# Designing a minibinder for a Methanoculleus response regulator

How can a small protein grip a surface that is both greasy and acidic? The target, a response regulator from an unclassified Methanoculleus, offers hydrophobic side chains alongside carboxylates, which are costly to bury without a partner. Our 73-residue binder meets this surface with its first and third helices.

Target sequence: MTEVPCQRIMVVDDDVFILEVMKELFEPEGIEVVAVESGDACIAELKKGFRGVVLMDIMMPRKDGWETIKEMLDLDLMEGNVVAMLTAKDVPDGELEYIKEHVIDYITKPFEADEIVTVVKGYLDYLA

Starting binder: GKEEFIEKIGKLLTEFIALLGGDAEDEFIDEVSDFLEEYADEDDYDKIYRELFKIFLKHFRKYLRERRRKRRQ

Backbone model:
């Protein structure tokens, strides 16, 4: 059963440069990029029906990436999505350790263009 | 403030260089240097950031076009 393209990513990052970089990396490859600047905007897109690969920045003002994933879990919005974290640190702190099993990978910032394309295409293949 | 602006620019440059595999071309460095000299007296830091951001994206698009051309060879 083939659905409308499973090649969609959502990038959740308050850094507009990262959002534009992701568009330039993936849109020419035929991958739709939904770029949002906050956890609240991420939740809104999921409620509208977005399903795909979610690249979630950890360090965002007001509501960070961990809080956003916790809200996704609470609202039952994880199914059909693959979440990978964008982090300046390698591993999240212990108080959110249960979230680890809901995240497929941690991508260290700053990242190299070929590296991010390779791993994200792998996540898209996993969903397919 | 000015200190926040300088930190944002530093972060932007660091992220851009990493995207290129750690190496920025002289043309990019020269264009950024010329821009910062031209806008040395500008007080609207959001404007400076937006214009510098455009320079970064222009060079990143150029980089990506060159990489895609090489992959086709």
């Amino acid at each position: 059963m083939t659905e409308v393209p499973c090649q969609r990513i959502m990038v959740v990052d308050d850094d507009v440069f990262i959002l534009e970089v992701m568009k330039e990396l993936f849109e020419p490859e035929g991958i739709e990029v939904v770029a949002v600047e906050s956890g609240d905007a991420c939740i809104a897109e999921l409620k509208k029906g977005f399903r795909g690969v979610v690249l979630m920045d950890i360090m965002m003002p007001r509501k960070d990436g961990w809080e956003t994933i916790k809200e996704m879990l609470d609202l039952d919005l994880m199914e059909g999505n693959v979440v990978a974290m964008l982090t300046a640190k390698d591993v999240p702190d212990g108080e959110l350790e249960y979230i680890k099993e809901h995240v497929i990978d941690y991508i260290t910032k700053p990242f190299e263009a070929d590296e991010i394309v390779t791993v994200v295409k792998g996540y898209l293949d996993y969903l397919a | 403030g000015k200190e926040e602006f300088i930190e944002k620019i530093g972060k932007l440059l660091t992220e851009f260089i990493a995207l290129l595999g750690g190496d920025a071309e002289d043309e990019f460095i020269d264009e950024v240097s010329d821009f910062l000299e031209e806008y040395a007296d500008e007080d609207d830091y959001d404007k400076i950031y937006r214009e510098l951001f455009k320079i970064f994206l222009k060079h990143f698009r150029k980089y990506l076009r060159e990489r895609r051309r090489k992959r086709r060879q």

All structures and binding effects here come from computer prediction, not from laboratory measurement. Every mutation is in the binder, and each mutant is compared with the parent sequence, meaning the best design so far.

## 1. Mutant F60->L

Problem: Binder F60, in helix 3, lies against target V21, E24, L25 and A113. Determine whether F60->L is predicted to match, exceed or fall short of the parent's binding.

Solution: It is predicted to exceed it. L60 touches only V21 and E24, but binder L19 gains a backbone hydrogen bond to target F111. The smaller side chain may let the binder settle closer. This mutant becomes the parent sequence.

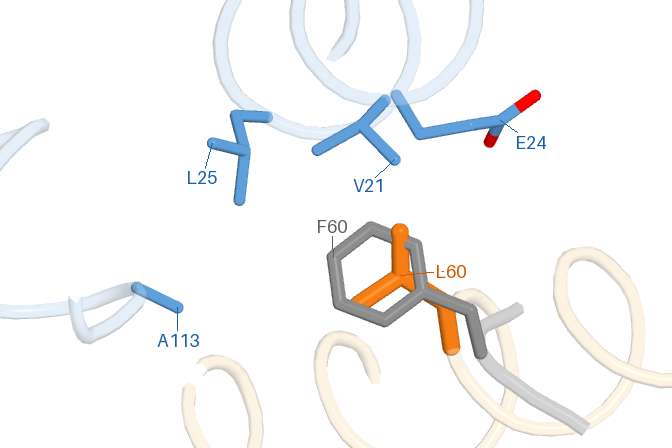
F60->L beside target V21, E24, L25 and A113, with the old side chain gray, the new one orange and target residues blue. Only one of the repeated predictions is pictured each time, with dashes for its possible hydrogen bonds; the text counts only contacts that most of the models share.

## 2. Mutant L19->A

Problem: Binder L19, in helix 1, contacts target V21, F111 and A113, and forms backbone hydrogen bonds with the latter two. Is L19->A predicted to strengthen or weaken binding?

Solution: It is predicted to weaken it greatly, and no reliable complex emerges. Alanine's methyl group probably leaves this hydrophobic patch underfilled. The parent stays.

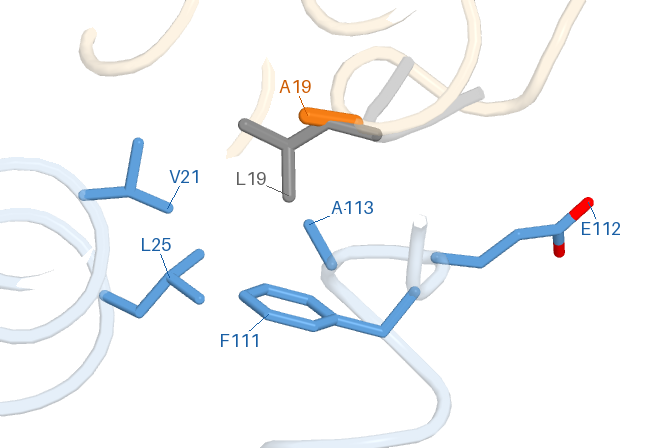
L19->A near target V21, F111 and A113.

## 3. Mutant L12->E, R71->Y

Problem: Binder L12, in helix 1, rests on target F17, while R71, in helix 3, forms a salt bridge with target E29. Could L12->E with R71->Y boost predicted affinity?

Solution: No, predicted affinity drops sharply, and the binder's placement is uncertain. A carboxylate beside an aromatic ring and a lost salt bridge could each be costly, but their effects cannot be separated. Neither mutation is kept.

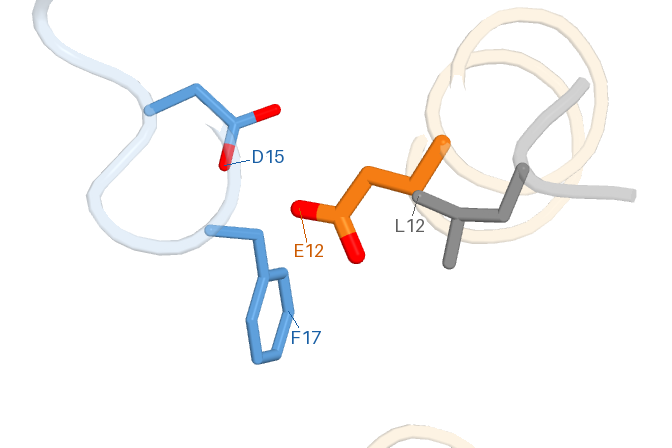
L12->E near target D15 and F17.

## 4. Mutant R61->H

Problem: Binder R61, in helix 3, lies along target E24 and pairs with its charge. Is the binder expected to bind better with R61->H?

Solution: No, it is expected to bind far worse, with no dependable pose. Histidine is shorter and mostly neutral, so it likely cannot sustain the salt bridge. R61 stays.

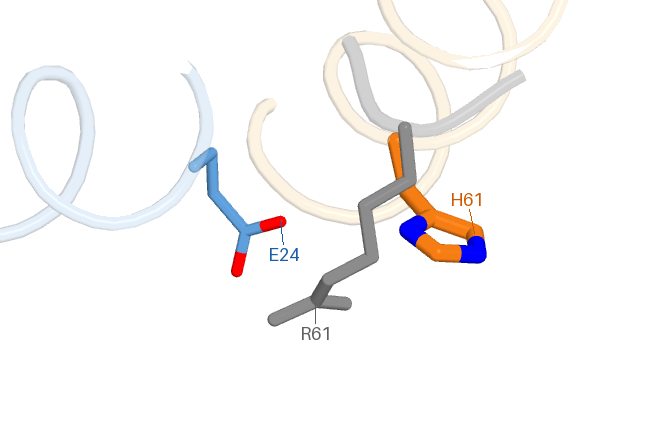
R61->H, laid onto the parent's pose, beside target E24.

## 5. Mutant R61->V

Problem: The same arginine gives target E24 both a packing surface and a countercharge. What is the predicted verdict on R61->V?

Solution: Strongly detrimental in the prediction, which finds no convincing arrangement. Valine lacks charge and reach and is a poor helix former, all plausible costs. The parent is unchanged.

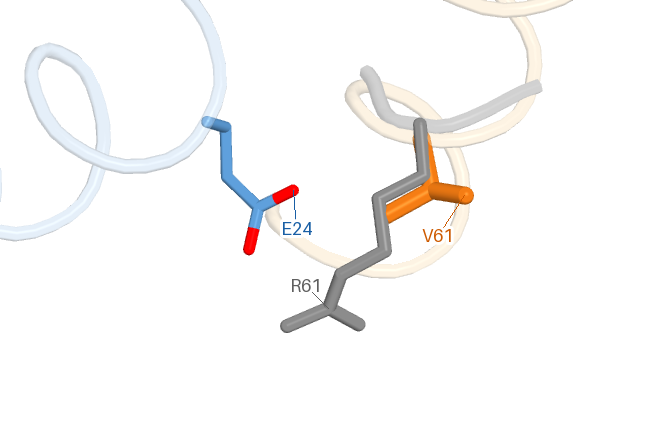
R61->V, laid onto the parent's pose, beside target E24.

## 6. Mutant L19->I, F56->Y

Problem: Binder L19 sits against target V21, F111 and A113, and F56, in helix 3, touches target F17. Identify the predicted impact of L19->I with F56->Y on binding strength.

Solution: Predicted strength decreases steeply, leaving the docking unresolved. Isoleucine branches nearer the backbone, and tyrosine adds a hydroxyl to a nonpolar contact. Either might spoil the fit, and both are discarded.

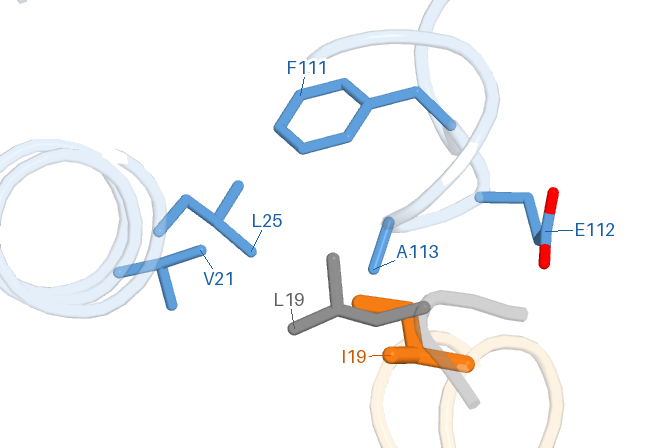
L19->I, laid onto the parent's pose, near target V21, F111 and A113.

## 7. Mutant L19->Y

Problem: Binder L19 combines side-chain packing with backbone hydrogen bonds to target F111 and A113. Determine whether L19->Y is predicted to retain, exceed or fall short of the parent's binding.

Solution: It is predicted to fall far short, without a trustworthy pose. The ring may be too bulky to let the backbones meet. Together with the alanine result, this suggests a site fitted to leucine, which stays.

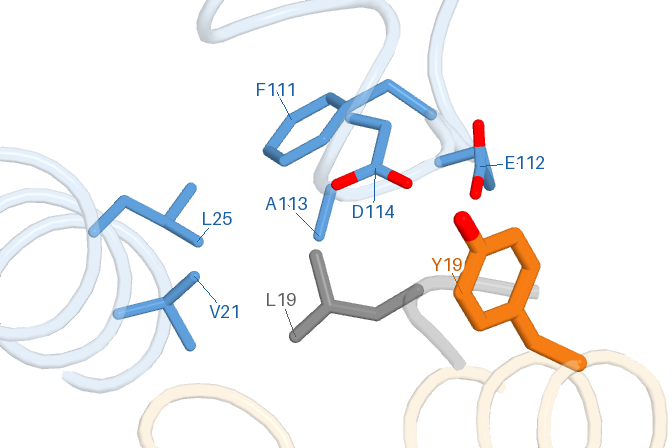
L19->Y, laid onto the parent's pose, near target V21, F111 and A113.

## 8. Mutant F16->S, L64->I

Problem: Binder F16, in helix 1, contacts target F17, and L64, in helix 3, covers target E24 and L25. Is F16->S with L64->I predicted to strengthen or weaken binding?

Solution: It is predicted to weaken it, and the complex is poorly defined. Serine gives up an aromatic contact and isoleucine reshapes another contact, so either could be responsible. The parent stands.

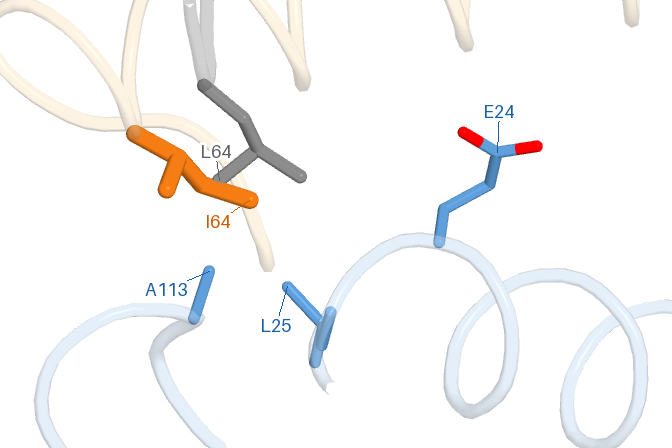
L64->I near target E24, L25 and A113.

## 9. Mutant R67->S

Problem: Binder R67, in helix 3, forms a salt bridge with target D114. Could R67->S raise the modelled affinity?

Solution: No, modelled affinity stays about level. S67 hydrogen-bonds to D114, which may compensate for the lost charge pair. With no clear gain, the parent keeps R67.

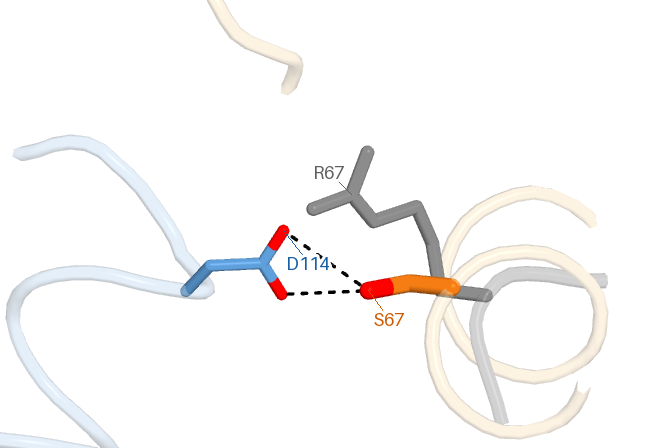
R67->S beside target D114.

## 10. Mutant R68->W

Problem: Binder R68, in helix 3, hydrogen-bonds to the backbone of target L25, rests on P28 and pairs with E29. Is predicted binding better with R68->W?

Solution: No, predicted binding is much worse, and no clear binding mode appears. Tryptophan might pack on proline, but its rigid, neutral ring probably cannot replace arginine's polar contacts. R68 remains.

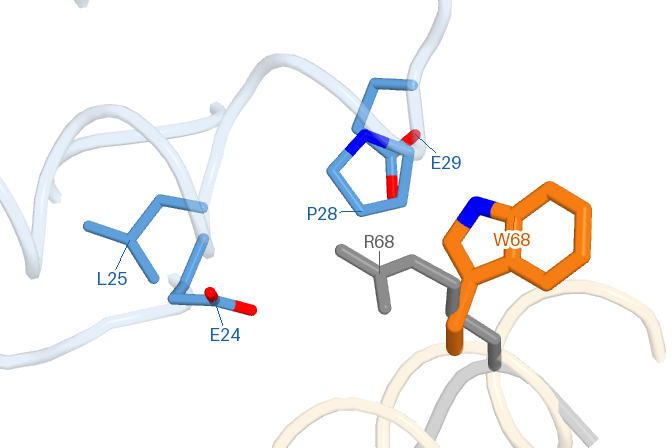
R68->W, laid onto the parent's pose, near target L25, P28 and E29.

## 11. Mutant L12->F

Problem: Binder L12 makes a nonpolar contact with target F17. What verdict does prediction give on L12->F?

Solution: Highly detrimental, with no credible modelled complex. Aromatic rings can stack well, but binder F16, F53 and F56 already adjoin F17, and another rigid ring may not fit. The mutation is dropped.

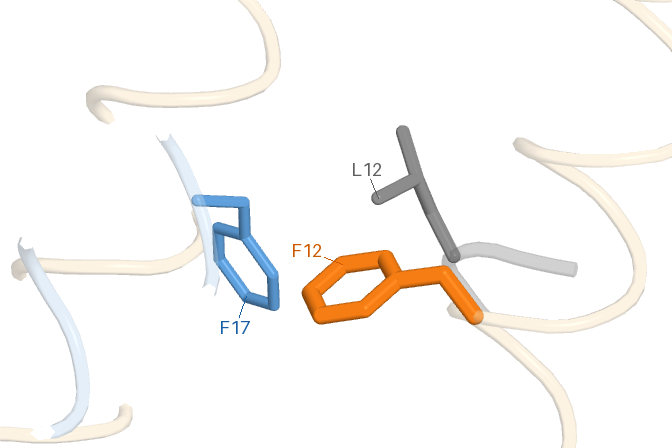
L12->F, laid onto the parent's pose, beside target F17.

## 12. Mutant R67->Q

Problem: Binder R67 supplies a positive charge to target D114. Identify the expected impact of R67->Q on binding strength.

Solution: Expected strength decreases greatly, and the pose is uncertain. The contacts do not explain this: serine also lacks the charge yet is tolerated, and glutamine can donate hydrogen bonds too. The parent keeps R67.

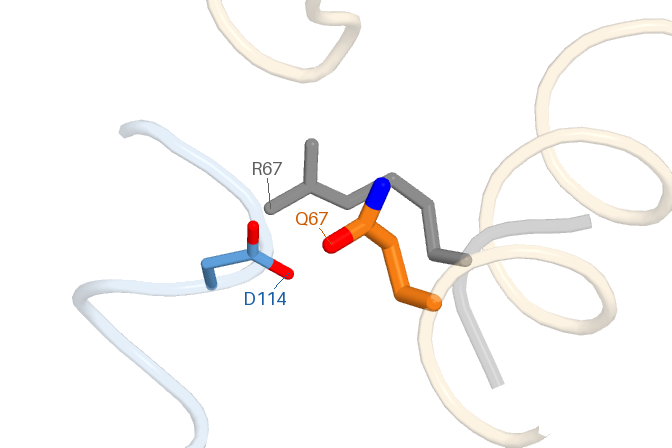
R67->Q beside target D114.

## 13. Mutant A18->G

Problem: Binder A18, in helix 1, touches P110 in a target loop. Determine how A18->G compares with the parent sequence in predicted binding.

Solution: Predicted binding falls well short, with no settled position for the binder. Glycine removes the contacting methyl group and may loosen the helix just before L19. A18 stays.

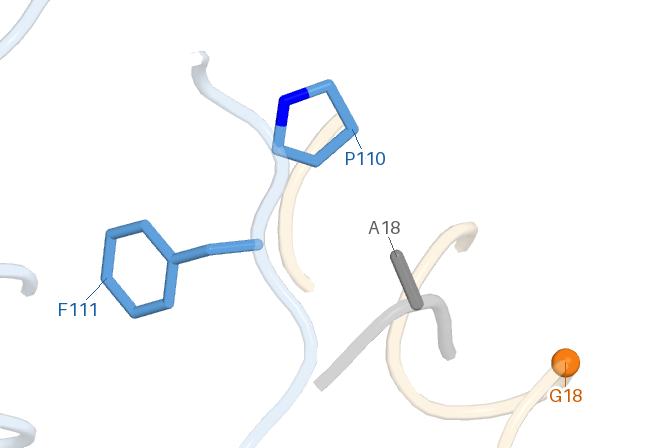
A18->G, laid onto the parent's pose, near target P110 and F111.

## 14. Mutant E15->T, F53->M

Problem: Binder E15, in helix 1, lies close to target D15, which is also negative. Binder F53, in helix 3, contacts target F17. Is E15->T with F53->M predicted to strengthen or weaken binding?

Solution: It is predicted to strengthen it greatly. T15 packs against target F17, M53 reaches both V16 and F17, and binder L57 gains a contact with F17. Relief of charge repulsion and closer packing are both plausible causes, though neither mutation is tested alone. Both enter the parent sequence.

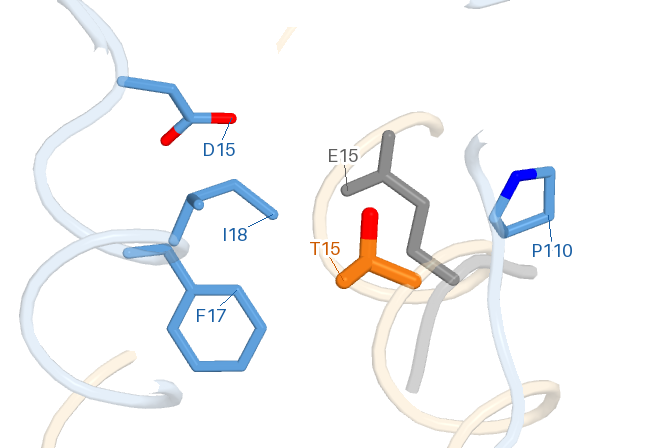
E15->T near target D15, F17, I18 and P110.

## 15. Mutant L12->M

Problem: In the updated parent, binder L12 still leans on target F17. Could L12->M boost predicted affinity?

Solution: Yes, predicted affinity rises. M12 touches the same residue, so no new partner explains the gain. Its flexible, unbranched chain may follow the ring more closely than leucine or phenylalanine can. M12 joins the parent sequence.

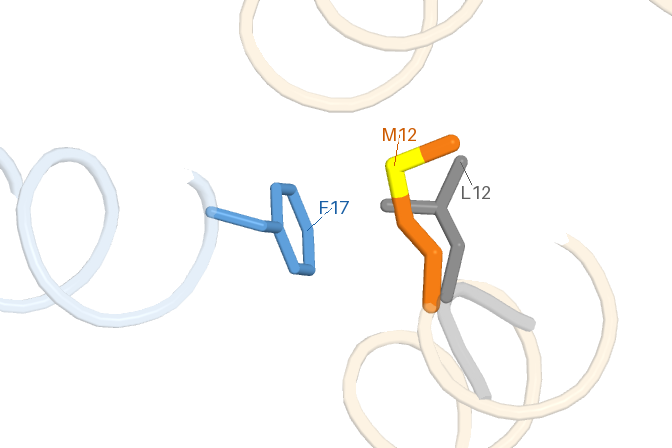
L12->M beside target F17.

## 16. Mutant R61->Y, L64->V

Problem: Binder R61 forms a salt bridge with target E24, and L64 packs against E24 and L25. Is the binder expected to bind better with R61->Y and L64->V?

Solution: No, far worse binding is expected, and no reliable pose is found. Tyrosine removes the charge, as histidine and valine do at position 61, but the shorter side chain at 64 may also contribute. Neither is carried forward.

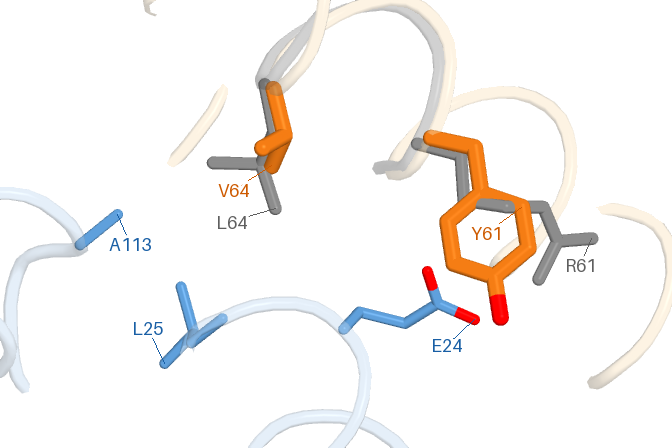
R61->Y and L64->V, laid onto the parent's pose, near target E24, L25 and A113.

## 17. Mutant L19->A

Problem: The parent now carries M12, T15 and M53, while binder L19 still contacts target V21, F111 and A113. What is the predicted verdict on L19->A in this setting?

Solution: Again strongly detrimental, with no secure placement predicted. The gains around target F17 apparently cannot offset the loss of leucine's packing. The parent stands.

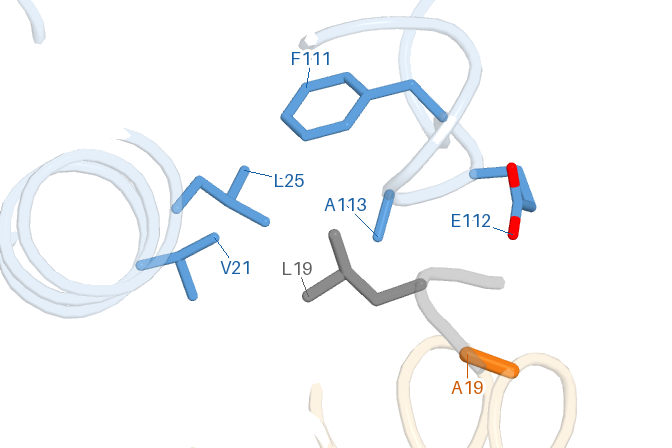
L19->A, laid onto the parent's pose, near target V21, F111 and A113.

## What this target wants from a binder

The best design is mutant 15, carrying L12->M, E15->T, F53->M and F60->L. It has a confidently modelled interface and is predicted to bind far better than the starting binder.

Final binder: GKEEFIEKIGKMLTTFIALLGGDAEDEFIDEVSDFLEEYADEDDYDKIYRELMKIFLKHLRKYLRERRRKRRQ

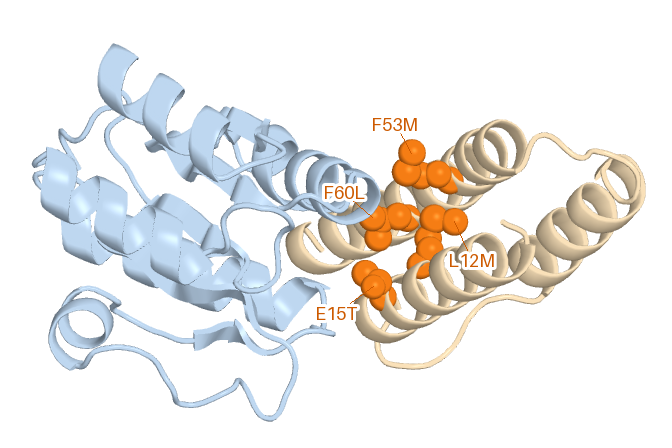
The final complex, with the target pale blue, the binder pale orange and side chains that differ from the start as orange spheres.

The predictions favor a close, largely nonpolar enclosure of target F17, formed by binder M12, T15, F16, M53, F56 and L57. Methionine suits position 12, and threonine at 15 with methionine at 53 works as a pair. Nearby target D15 pairs with binder K11.

At target V21, F111 and A113, the predictions favor leucine at binder position 19, with its backbone hydrogen bonds, and alanine at 18 against P110. Leucine is preferred to phenylalanine at 60, while L64 covers target E24 and L25.

For the target's acidic residues, they favor binder R61 opposite E24 and R68 opposite E29. R71 also pairs with E29, though it is never changed alone. Position 67, facing D114, accepts arginine or serine.

The predictions argue against aromatic rings at 12, 19 or 68, alanine at 19, glycine at 18, glutamine at 67 and loss of arginine at 61. Acidic side chains at 12 and 15 also look unfavorable, although that evidence comes only from double mutants.